# Mutating a minibinder against a bacterial DUF503 domain-containing protein

Target sequence: MYVCKCWFDIHLLEEPNSLKRKRQIIKSLKDRIWNKFRVSVAEVGENDLWQKAEIGIAFVSSTGIIAEQIFSKILNLIDSEEEVEIVDMFYDIEKIKS

Starting binder: MRYIEARGSLRRPDGRIVTYTARIDLGDDVVEAIFSARDADGSGTMSLRSFSTESQALAFLKRQFKRVFGIDDDDEIIEILARRYDEQ

All structures and effects described here come from computational predictions of the binding interface, not from measurements.

## The binder's fourth strand

What happens with S47K, at a serine that only grazes the target's M89 and F90? The mutation is predicted to weaken binding. The lysine rests against F90, but hydrogen bonds shift elsewhere, and the binder's R38 loses its bond to the target's Y91. The longer side chain may disturb how the strand sits.

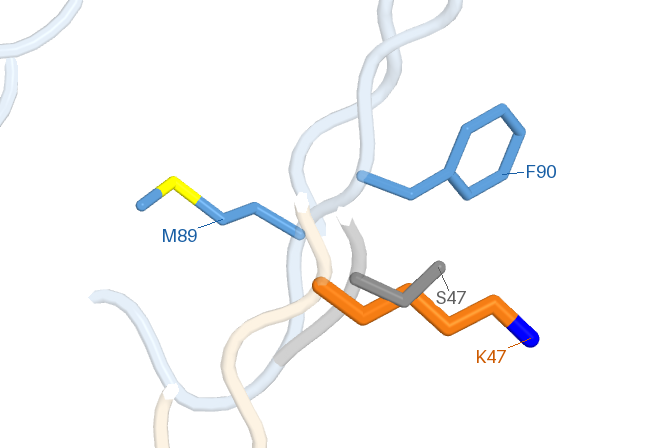
S47K beside the target's M89 and F90, with the old side chain in gray, the new one in orange and target residues in blue. Throughout, dashed lines are the polar contacts of just the one model drawn; the text follows the consensus of the predictions, so the two can differ.

How does M46R fare, replacing a methionine that packs against the target's F71, M89 and Y91? The predicted loss is large, and the binder can no longer be placed with confidence. This hydrophobic patch is probably a poor home for a bulky, charged group.

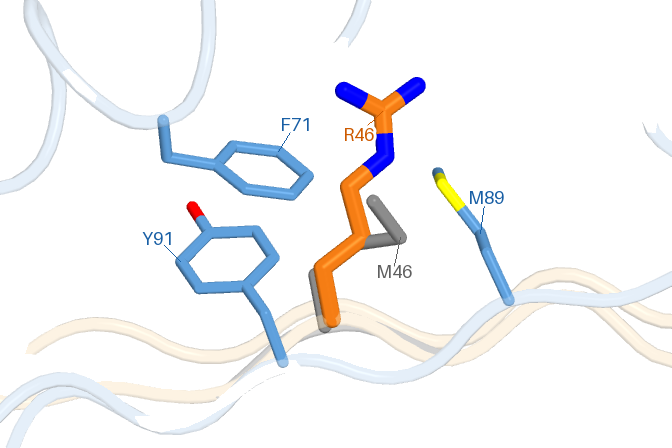
M46R with the target's F71, M89 and Y91.

And M46G, which removes that same side chain? It is predicted to strengthen binding and becomes the working design. Glycine gives up the packing but keeps the backbone hydrogen bond to the target's Y91, while the binder's D41 and S47 settle against the target's Y2 and F90, respectively. Less bulk may let the two strands fit together more comfortably.

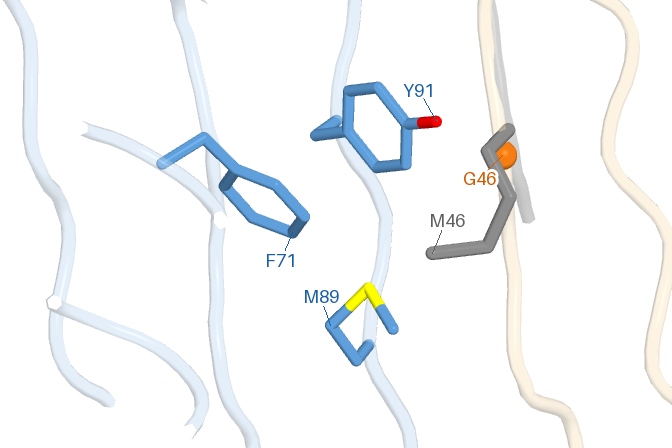
M46G with the target's F71, M89 and Y91.

What does S43F do, where the serine lightly brushes the target's Y2, I93 and K95? It is predicted to be deleterious. The ring only skims I93, and the binder's D41 stops packing against Y2. The added hydrophobic bulk seems to find nowhere to bury itself.

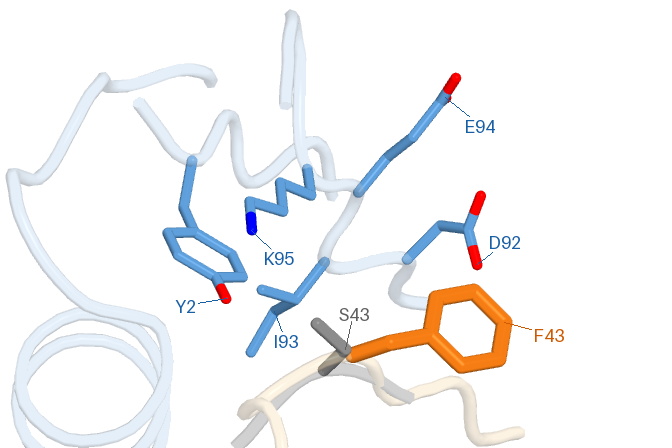
S43F near the target's Y2, I93 and K95.

## The third strand and its neighbor

What is the effect of R38A, at a third-strand arginine that forms a salt bridge with the target's E68? It is predicted to be neutral, and the working design keeps arginine. Alanine makes no lasting contact with the target, which suggests that the salt bridge contributes little on balance.

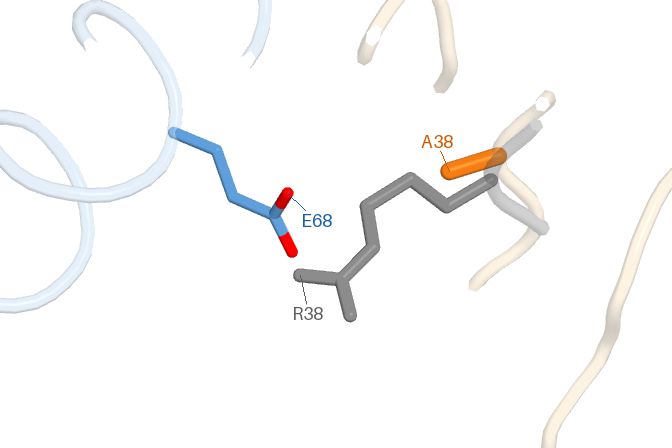
R38A opposite the target's E68.

Back on the fourth strand, what about S47A, now that the serine lies against the target's F90? This is a predicted gain, and the working design takes it up. Alanine hardly touches the target's M89 and F90, but the binder's S43 now packs against the target's Y2, and its S50 trades a hydrogen bond to the target's D88 for backbone pairing with V87. The benefit may lie in how the whole strand is seated.

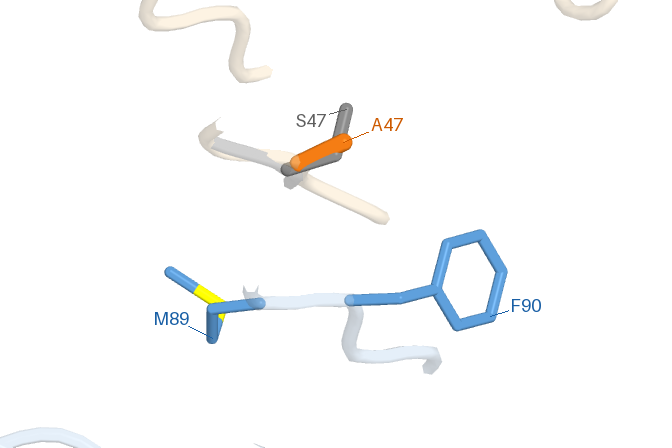
S47A beside the target's M89 and F90.

How does the design respond to T45A, at a threonine that hydrogen-bonds to the backbone of the target's Y91? Predicted binding weakens sharply. Alanine cannot make that side-chain bond and only brushes the target's Y91 and D92. The missing hydroxyl is a likely cause, and threonine's branched shape, which favors strands, may matter too.

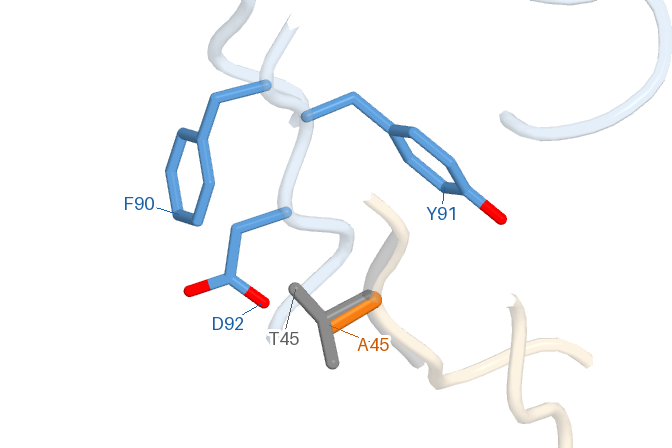
T45A with the target's F90, Y91 and D92.

What comes of R49K, where the arginine packs against the target's D88 and forms a salt bridge with it? Predicted binding is about the same, so the variant is set aside. Lysine keeps both the packing and the salt bridge, so either positive side chain appears to serve.

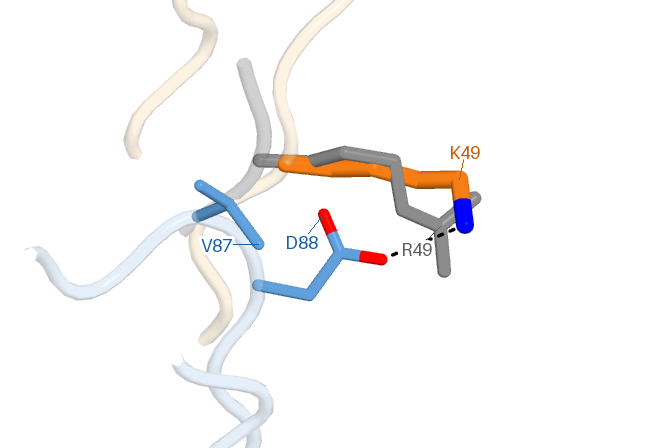
R49K near the target's V87 and D88.

## The helix, the loop and the strand

Does R63E matter, reversing a charge on the binder's helix at a site with no stable target contact? The mutation is predicted to be neutral and is not kept. Glutamate makes no stable contact either, probably because the position is too far from the target.

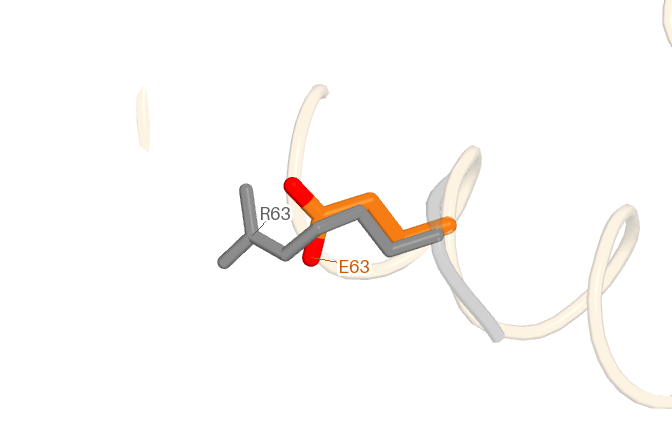
R63E, with no target residue close enough to be drawn.

What happens with A40V/G46R/R67Q? In the binder, loop residue A40 grazes the target's I65, G46 pairs with the backbone of its Y91, and helix residue R67 skims its F90. The variant is predicted to be strongly deleterious, and no reliable bound arrangement emerges. Arginine at 46 is a plausible suspect given M46R, though this variant cannot separate the mutations.

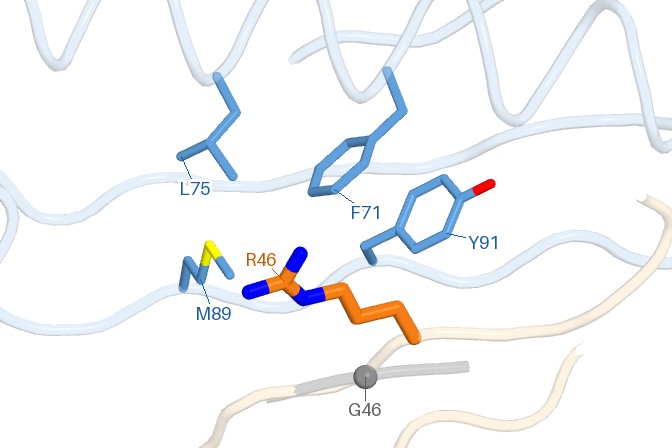
G46R with the target's F71, L75, M89 and Y91.

How about A40G/T45S/R49Q, which changes the same loop alanine, the threonine bonded to the target's Y91 and the arginine paired with its D88? Together they are predicted to diminish binding. Glycine has no lasting contact, serine packs against the target's D92 without the bond to Y91, and glutamine touches D88 without a salt bridge. Either lost polar interaction could contribute, as could a floppier loop.

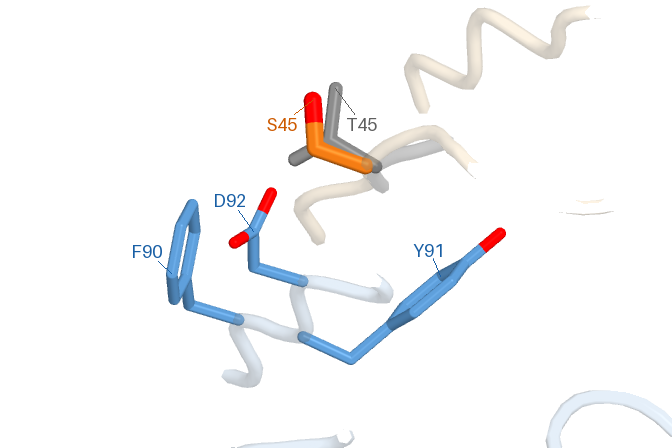
T45S with the target's F90, Y91 and D92.

## Along the paired strands

What follows from S43R/G46T/L48A? Here the binder's S43 rests on the target's Y2, G46 pairs with its Y91, and L48 both packs against its M89 and pairs with that residue's backbone. The result is a large predicted loss, with no dependable placement of the binder. Crowding at 46 and lost packing at 48 are both possible, but no single mutation can be blamed.

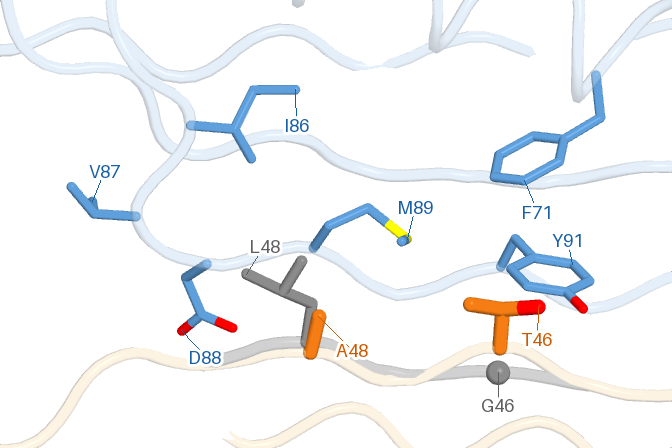
L48A and G46T, laid onto the earlier design's pose, near the target's F71, I86, M89 and Y91.

What does A47L do, at an alanine in only faint contact with the target's M89 and F90? It is predicted to weaken binding. Leucine packs against F90, while the binder's S43 loses its packing on the target's Y2. As with lysine, touching F90 brings no net benefit, which suggests that the strand sits best with a small residue here.

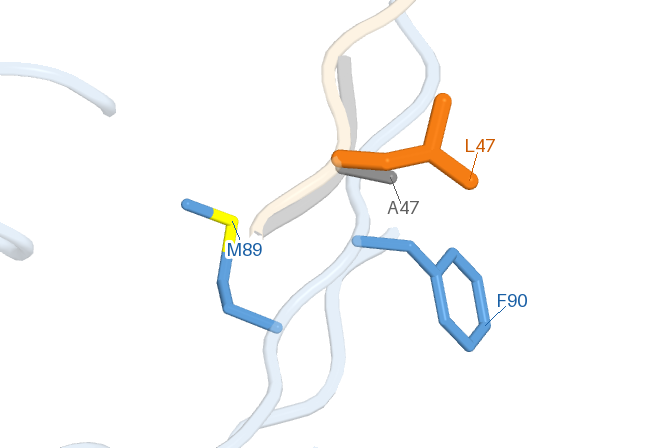
A47L beside the target's M89 and F90.

And L48M, at the leucine that packs and pairs with the target's M89? This mutation is predicted to boost binding and joins the working design. Methionine preserves those interactions and also reaches the target's I86 and V87. Its flexible, unbranched chain probably follows this hydrophobic surface more closely.

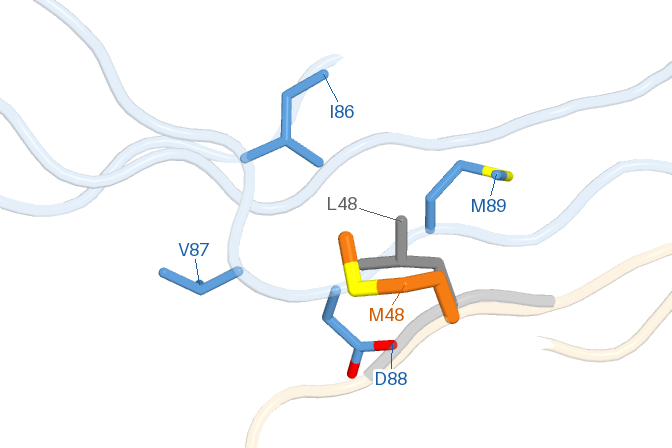
L48M with the target's I86, V87, D88 and M89.

With M48 in the binder, how does T45A fare, again replacing the threonine bonded to the target's Y91 backbone? Once more the predicted loss is large. Alanine barely reaches the target's Y91 and D92, the binder's M48 slips off the target's V87, and its D41 loses a backbone bond to the target's I65. The repeat supports a role for the threonine itself.

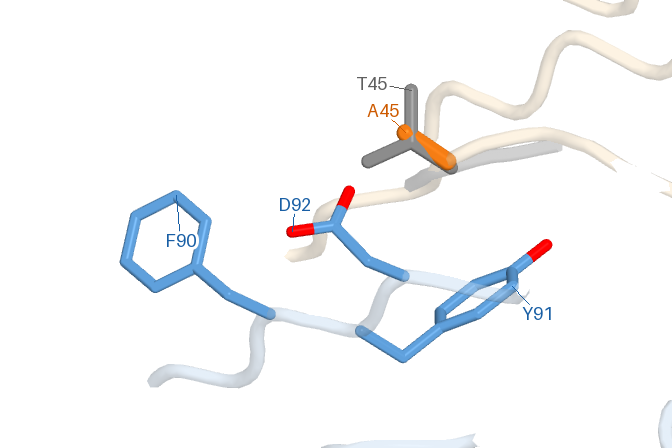
T45A beside the target's F90, Y91 and D92.

What is the effect of G44S/R49K/S50K? The binder's G44 and S50 pair with the backbones of the target's I93 and V87, respectively, while R49 forms the salt bridge to its D88. The combination is predicted to be beneficial and becomes the working design.

Those interactions all persist, and S44 adds a hydrogen bond to the target's E68. K50 packs against the target's E85 and V87, forms a salt bridge with E85 and hydrogen-bonds to the backbone of I86. Since R49K alone is predicted to be neutral, the gain probably comes from S44, K50 or both, each finding an acidic partner.

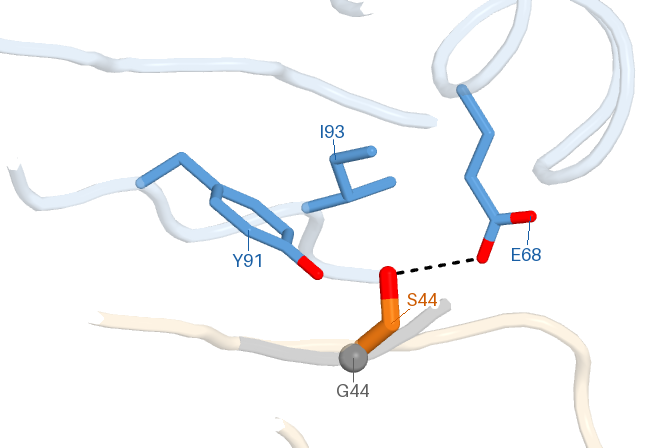
G44S with the target's E68, Y91 and I93.

## The interface as a whole

The best design carries G44S/M46G/S47A/L48M/R49K/S50K and is predicted to bind far better than the starting binder, with a confidently modelled interface.

Final sequence: MRYIEARGSLRRPDGRIVTYTARIDLGDDVVEAIFSARDADGSSTGAMKKFSTESQALAFLKRQFKRVFGIDDDDEIIEILARRYDEQ

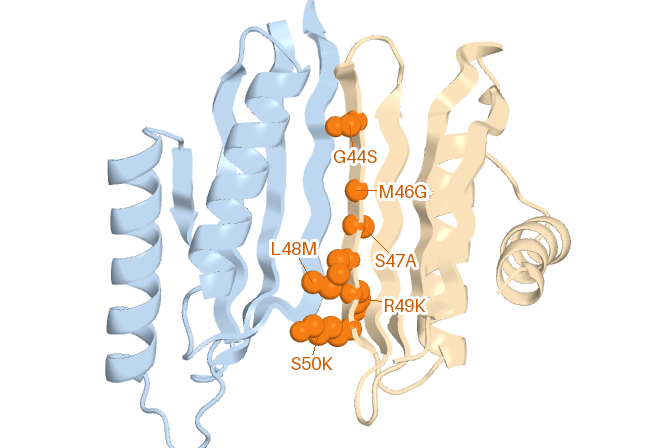
The final complex, with the target in pale blue, the binder in pale orange and side chains that differ from the start as orange spheres.

The predictions favor a binder whose fourth strand pairs, backbone to backbone, with the target's V87, M89, Y91 and I93. In the middle of the binder's strand, they favor threonine at 45 to bond with the target's backbone, glycine at 46, alanine at 47 and a flexible, hydrophobic methionine at 48.

Toward the ends, they favor partners for the target's acidic residues: arginine or lysine at 49 for D88, along with serine at 44 for E68 and lysine at 50 for E85, though these last two are only tested together. Binder positions 38 and 63 appear more forgiving. The predictions argue against replacing the binder's T45 with alanine, and against arginine at 46, phenylalanine at 43 or a large side chain at 47, even one that adds contact with the target.